# Minibinder design against a Catenulispora anti-sigma factor antagonist

The target was an anti-sigma factor antagonist from Catenulispora, possibly a single domain of it. The site was mostly helical, with a few loop residues, and mixed hydrophobic and charged side chains. All structures and effects described here were computed, and none was confirmed by experiment.

Target sequence: MEFTCTARQAEQQIVVTVTGEIDLAVYPRLRAEAEIWAGKDADVILDCRQVTFMDSMGVRFLVQVRQMLNDTGHTISLANPSKPVMRVLELAGLRDLFAYTHDEREPATDGAAS

Starting binder, 78 residues: MRRKRRKEIFEELKIDGGEFFENLLKLLKELVKRVKSKKQRKELAEYHLEFAKQFKPYDPKSPAYKAFVDFLKELRKQ

Predicted structure:
Amino acid sequence: MEFTCTARQAEQQIVVTVTGEIDLAVYPRLRAEAEIWAGKDADVILDCRQVTFMDSMGVRFLVQVRQMLNDTGHTISLANPSKPVMRVLELAGLRDLFAYTHDEREPATDGAAS
Amino acid sequence: MRRKRRKEIFEELKIDGGEFFENLLKLLKELVKRVKSKKQRKELAEYHLEFAKQFKPYDPKSPAYKAFVDFLKELRKQ
Repeated sequence: MEFTCTARQAEQQIVVTVTGEIDLAVYPRLRAEAEIWAGKDADVILDCRQVTFMDSMGVRFLVQVRQMLNDTGHTISLANPSKPVMRVLELAGLRDLFAYTHDEREPATDGAAS
Repeated sequence: MRRKRRKEIFEELKIDGGEFFENLLKLLKELVKRVKSKKQRKELAEYHLEFAKQFKPYDPKSPAYKAFVDFLKELRKQ
């Protein structure tokens, strides 16, 4: 999957969607994007549902972004983190350091007439 | 008011700085297995050294921090 990073701001929040692999090749771009987000005086929701790979480069990035936002009184949360993201955070012992959100998509769980 | 703000990431994250670098080294070693190019390994080392300088643990004699830095210096030399 090709790497993409897109940001959408809504009031006091920036929703950032990252897809693909977080590795050495994309890190300079990710850092530059994070500095833009930190300058927006807003909380960041990082949607990493479609992150297919992350390693120590990604751990460094998440820690750096968290610190940058905390320095301005804001937070980062990880929305719908993919299995690769969660695996790396668990291996790094950092699972409990981040806040998580999950889309409460209405599941196609029943055929009830509504 | 402007304050000189040392980035005290481990205090804000409420984690042991030594433990963090111990875990990060494990992840770095896995990444290095996938990166075959000497040039890319050197770039990895330089980025992680930059990170280590930016986010030093409170105890500069931390064995885990030293191990992390030493591994990167060796990786950079290859």

Each candidate was made from the parent, the best design at that point, and compared with it. Substitutions always refer to the binder.

## The helical face and the Asp55–Ser56 edge

Candidate 1 combined I9H and L44M. Binder Ile9, in helix 1, had rested on target Val63, and Leu44, in helix 3, on target Leu24 and Met57. Predicted affinity fell, and the parent stayed. No reliable binding mode emerged, perhaps because a polar ring fitted poorly against Val63.

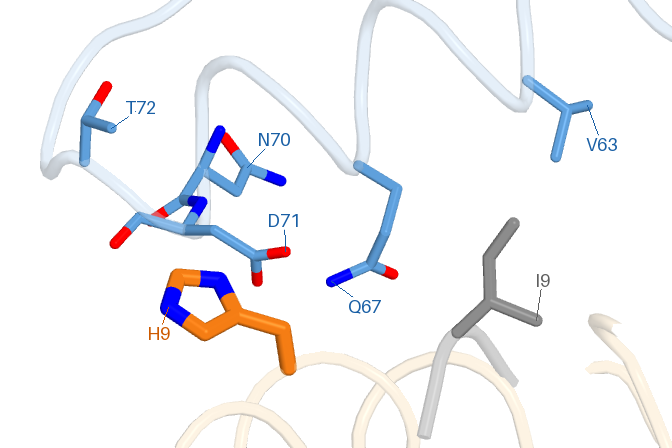
I9H overlaid on the parent's pose near target Val63 and Gln67, with the old side chain gray, the new one orange and target residues blue. Throughout, dashed lines are the polar contacts of just the one model drawn; the discussion ignores those that don't recur across predictions.

Candidate 2 carried R6K, at a loop position without stable contacts, and L31D, where a helix 2 leucine had lain against target Asp55. The modelled interface improved, making this the parent. Binder Asp31 hydrogen-bonded to both the side chain and backbone of target Ser56, which probably outweighed repulsion from Asp55. Binder Lys6 only grazed the target.

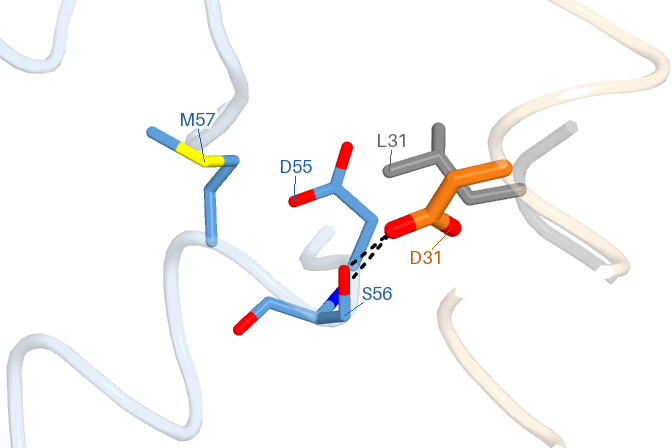
L31D with target Asp55, Ser56 and Met57.

Candidate 3 introduced F20S, L27S, R34M and F55Y. Binder Phe20 had touched target Leu94; Leu27, target Ser56, Val88, Leu91 and Ala92; Arg34, target Phe53; and Phe55, target Val63, Gln64 and Gln67. The set was expected to hurt badly and was dropped. The binder had no dependable placement, plausibly because two serines left hydrophobic surface uncovered.

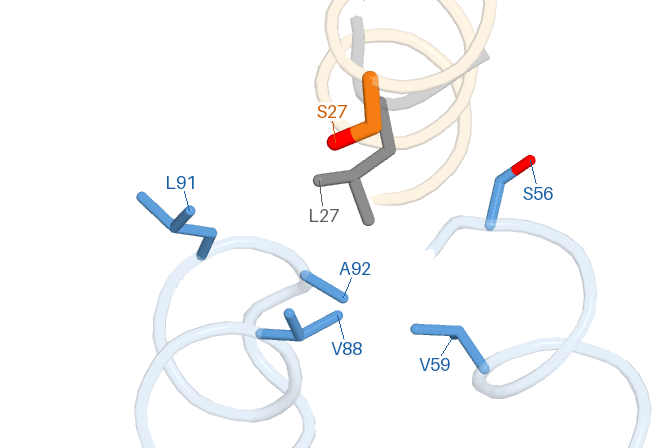
L27S overlaid on the parent's pose near target Ser56, Val88, Leu91 and Ala92.

Candidate 4 paired D16G, at a position with no lasting contact, with H48M. Binder His48 had hydrogen-bonded to target Ser56 and touched Met57 and Arg60. Predicted affinity rose, and both were kept. Binder Met48 lost the hydrogen bond but still lay against target Met57 and Arg60, suggesting that a flexible nonpolar chain suited the spot. Gly16 made no stable contact, though an indirect effect remained possible.

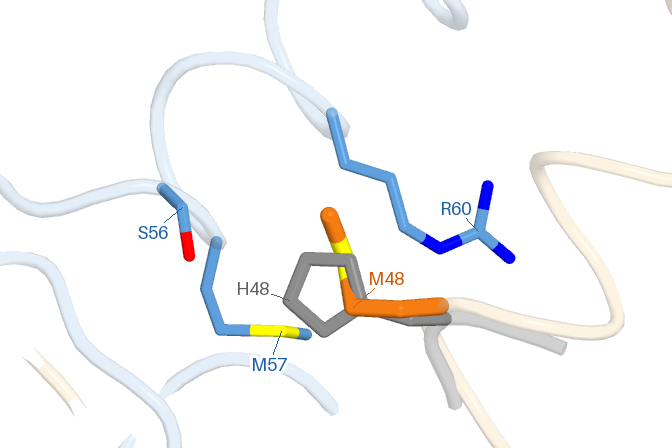
H48M with target Ser56, Met57 and Arg60.

Candidate 5 made R5M and D31K. Binder Arg5 had touched target Asn70 and Asp71, bonding to the Asn70 backbone, while Asp31 held target Ser56. The modelled interface deteriorated sharply, and the pair was discarded. No convincing pose formed. Lysine might have seemed a match for target Asp55, but it could not accept hydrogen bonds from Ser56, a likely cost.

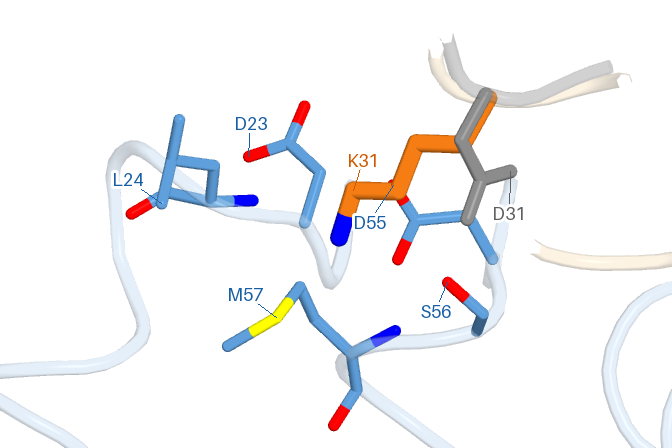
D31K overlaid on the parent's pose near target Asp55 and Ser56.

## The hydrophobic patch and the polar rim

Candidate 6 tested F20P and N23S. Binder Phe20 had covered target Val59 and Leu94, and Asn23 had met target Ala92. The pair was expected to reduce affinity and was not kept. Binder Ser23 still reached Ala92, but Pro20 only skimmed the patch. Proline probably offered too little surface and may have strained helix 2.

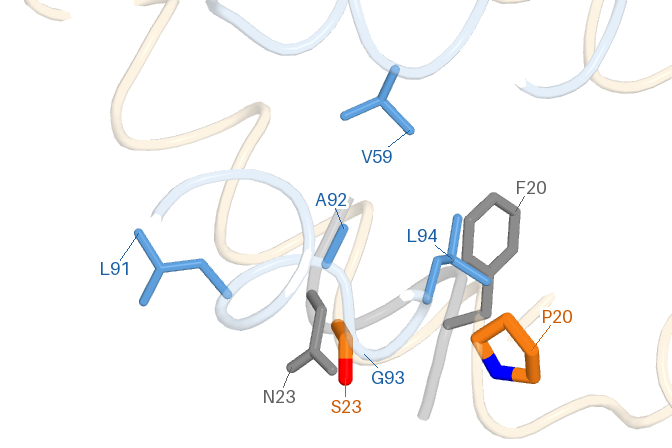
F20P and N23S with target Val59, Ala92 and Leu94.

Candidate 7 brought E8S, at a loop position lacking steady contacts, and Q54E, where glutamine had hydrogen-bonded to target Gln64. These were expected to enhance affinity, and the candidate became the parent. Binder Glu54 scarcely reached Gln64 and Ser8 held nothing, while Ile9 replaced Glu12 against target Leu97. The contacts did not explain the gain.

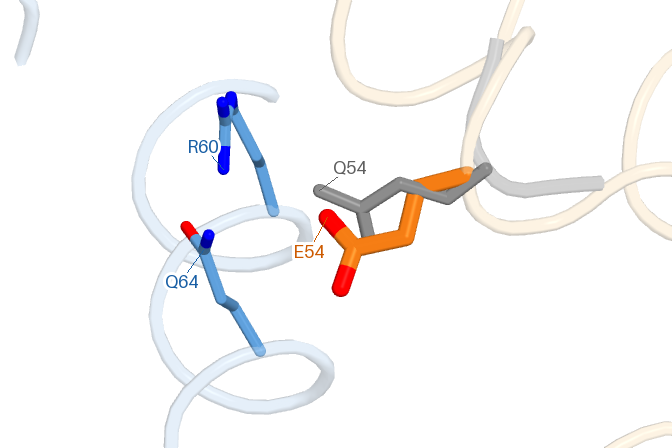
Q54E with target Arg60 and Gln64.

Candidate 8 combined E12A and K14R. Binder Glu12 had formed a salt bridge with target Arg66, and Lys14 had brushed target Asp96. Predicted affinity was essentially unchanged, so the parent stayed. Neither new residue made stable contact, although binder Ser8 gained a hydrogen bond to target Gln67. The salt bridge appeared dispensable here.

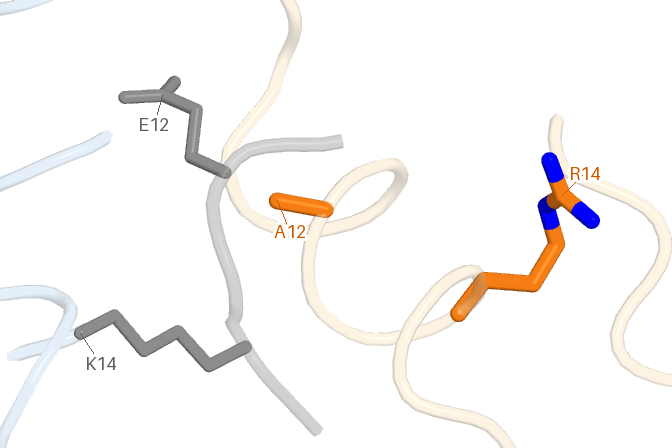
E12A and K14R, with the old binder overlaid on the new pose and no target residue near enough to draw.

Candidate 9 carried I9T, F10Y, L13I and Q40R. Binder Ile9 had touched target Val63 and Leu97; Leu13, target Leu94 and Leu97; Gln40, target Leu24; and Phe10, nothing consistently. The modelled interface improved, and all four entered the parent. Binder Thr9 retained Val63 and hydrogen-bonded to target Arg66 and Gln67. Tyr10 reached target Val63 and Gln67, Ile13 added Val63, and Arg40 made only glancing contact. Threonine, smaller than the earlier histidine, plausibly suited this boundary between nonpolar and polar surface, though its contribution was not isolated.

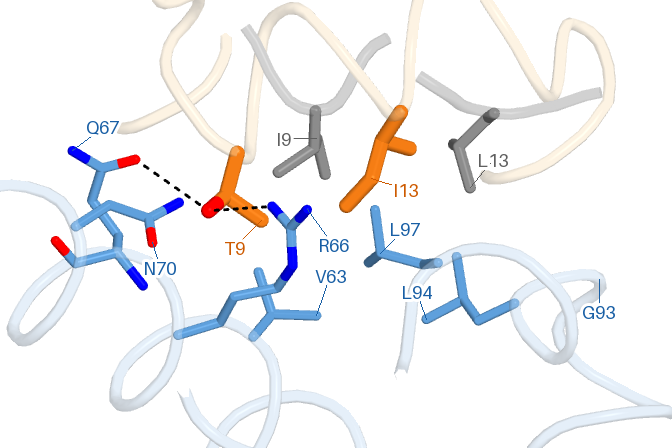
I9T and L13I with target Val63, Arg66, Gln67, Leu94 and Leu97.

Candidate 10 made R40H and E50D. Binder Arg40 had grazed target Leu24 and Ala25, while Glu50 had formed salt bridges with target Arg31 and Arg60. Predicted affinity held about level, and the parent was retained. Binder His40 stayed marginal and the shorter Asp50 lost both bridges, which suggested they added little.

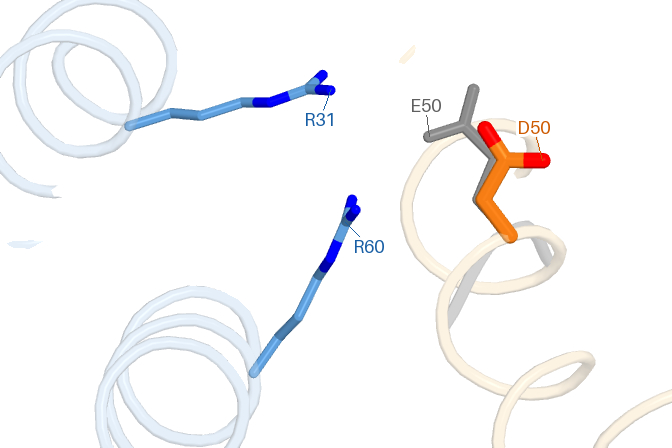
E50D with target Arg31 and Arg60.

Candidate 11 introduced K6M, N23D, R34Y and E43Q. Binder Lys6 had brushed target Gly73, while Asn23, Arg34 and Glu43 had rested on target Ala92, Phe53 and Leu24, respectively. The combination was expected to hurt and was set aside. Binder Asp23 and Gln43 kept their partners and Met6 reached target Asn70, but Tyr34 lost Phe53. That loss, or a new charge beside the hydrophobic patch, could have been responsible.

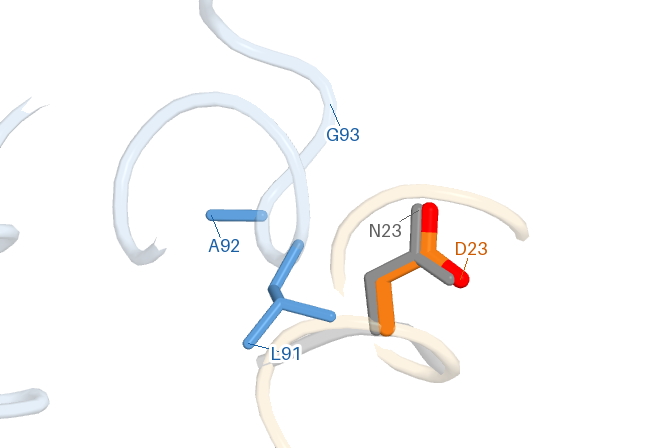
N23D with target Leu91, Ala92 and Gly93.

Candidate 12 paired E12W with I13A. Binder Glu12 had engaged target Arg66 and Leu97, and Ile13 had covered target Val63, Leu94 and Leu97. Predicted affinity fell, leaving the parent in place. Neither replacement held the target, and binder Thr9 lost hydrogen bonds to target Arg66 and Gln67. Since Glu12 had seemed dispensable earlier, the missing isoleucine or the added tryptophan bulk was the likelier cause.

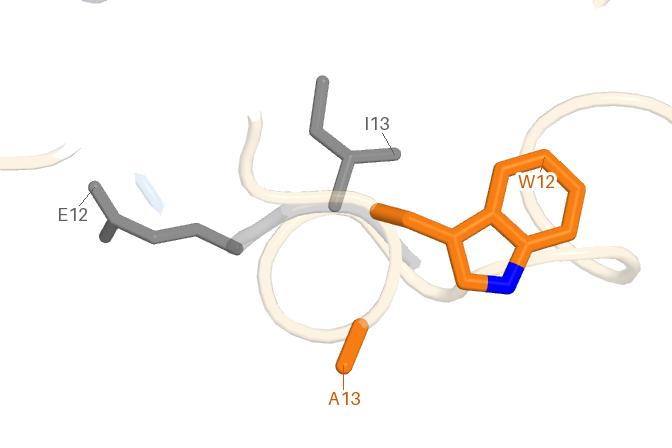
E12W and I13A, with the old binder overlaid on the new pose and no target residue within drawing range.

## The surface under binder helices 2 and 3

Candidate 13 tested L24F and L27I, where the binder's leucines had touched target Val59 and Ser56, respectively. The modelled interface was neither better nor worse, and the parent stayed. Binder Phe24 added target Ser56, and Ile27 added target Val88, Leu91 and Ala92, while Phe20 left Val59. The patch seemed to tolerate this hydrophobic exchange without rewarding it.

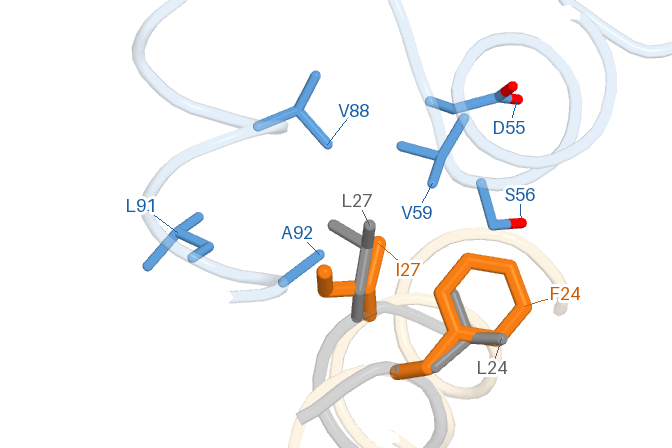
L24F and L27I with target Ser56, Val59, Val88, Leu91 and Ala92.

Candidate 14 combined F20Y and Y47F. Binder Phe20 had lain on target Val59 and Leu94, and Tyr47 on target Leu24, Tyr27 and Met57, with a backbone hydrogen bond to Arg60. Predicted affinity fell steeply, and both were dropped. Binder Phe47 preserved those contacts, but Tyr20 lost Val59, the binder shifted, and Thr9 left target Arg66. A hydroxyl on the hydrophobic patch was a plausible cause.

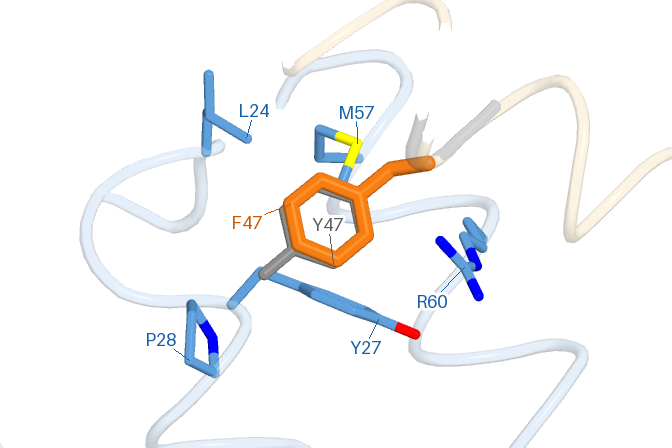
Y47F with target Leu24, Tyr27, Met57 and Arg60.

Candidate 15 carried N23V and F51H. Binder Asn23 had met target Ala92, and Phe51 had rested on target Arg60 and Val63. The pair was expected to reduce affinity greatly and was not adopted. Binder Val23 kept Ala92, whereas His51 made only a backbone hydrogen bond to Arg60, and the pose moved. The smaller, polar ring probably could not replace phenylalanine's packing.

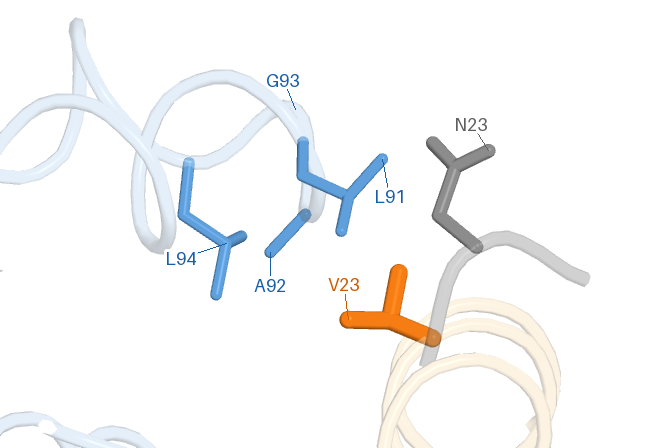
N23V with target Leu91, Ala92 and Leu94.

Candidate 16 made N23K and L24K, at binder positions that had touched target Ala92 and Val59. The modelled interface deteriorated severely, so the parent remained. The binder found no well-defined position, likely because two charges faced nonpolar surface.

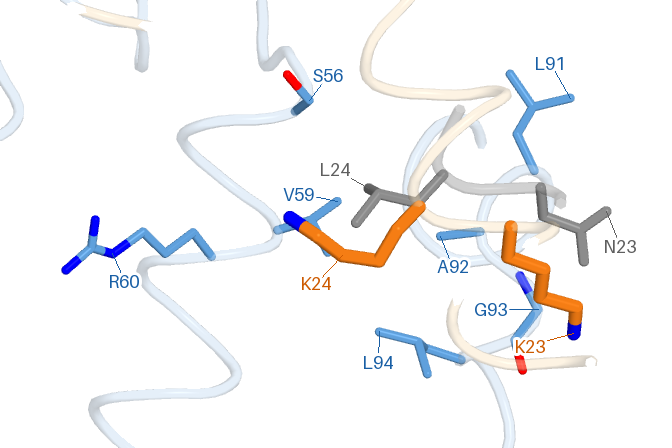
N23K and L24K overlaid on the parent's pose near target Val59, Arg60 and Ala92.

Candidate 17 introduced N23L and L27F, whose original residues had contacted target Ala92 and Ser56. They were expected to hurt considerably and were discarded. Binder Leu23 kept Ala92 and Phe27 added target Val59, Val88 and Leu91, while Thr9 lost packing against target Arg66. Crowding was possible, but the contacts offered no clear explanation.

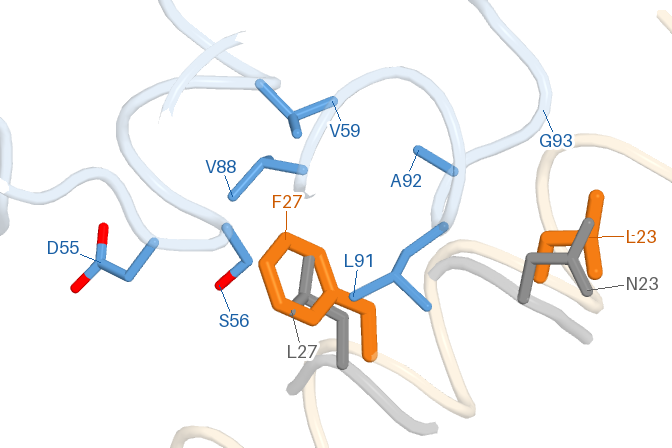
N23L and L27F with target Ser56, Val59, Val88, Leu91 and Ala92.

## The whole interface

Candidate 9 was the best design overall, with a confidently modelled interface and predicted affinity far above the start. It carried R6K, E8S, I9T, F10Y, L13I, D16G, L31D, Q40R, H48M and Q54E.

Final sequence: MRRKRKKSTYEEIKIGGGEFFENLLKLLKEDVKRVKSKKRRKELAEYMLEFAKEFKPYDPKSPAYKAFVDFLKELRKQ

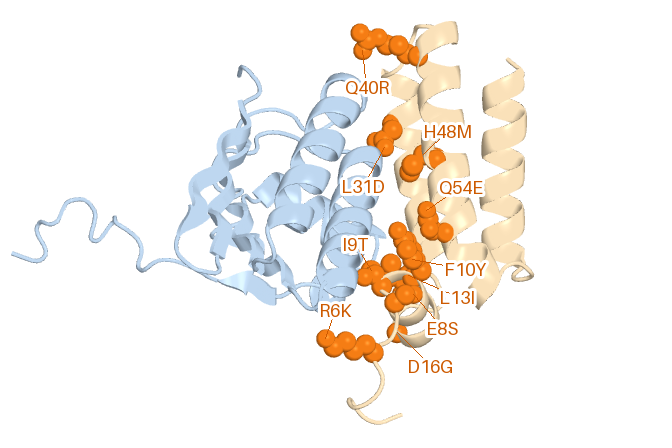
The final complex, with the target pale blue, the binder pale orange and side chains that differ from the start as orange spheres.

Because substitutions came in groups, preferences at single positions remained inferences. The predictions favored hydrophobic cover of target Val59, Val63, Leu94 and Leu97 by binder Ile13, Phe20, Leu24 and Phe51, with Tyr47 and Met48 over target Met57 and a medium-sized aliphatic residue at binder position 27. At the edges they favored compact hydrogen-bonding residues: binder Thr9 against target Arg66 and Gln67, backed by Tyr10, and binder Asp31 against target Ser56. Salt bridges from binder positions 12 and 50 seemed optional.

The predictions disfavored candidates that shrank or added polarity to binder positions 13, 20, 24, 27 or 51, or placed histidine at 9, phenylalanine at 27 or lysine at 31. Every candidate that replaced binder Asn23 also fared worse, so the predictions favored leaving it in place.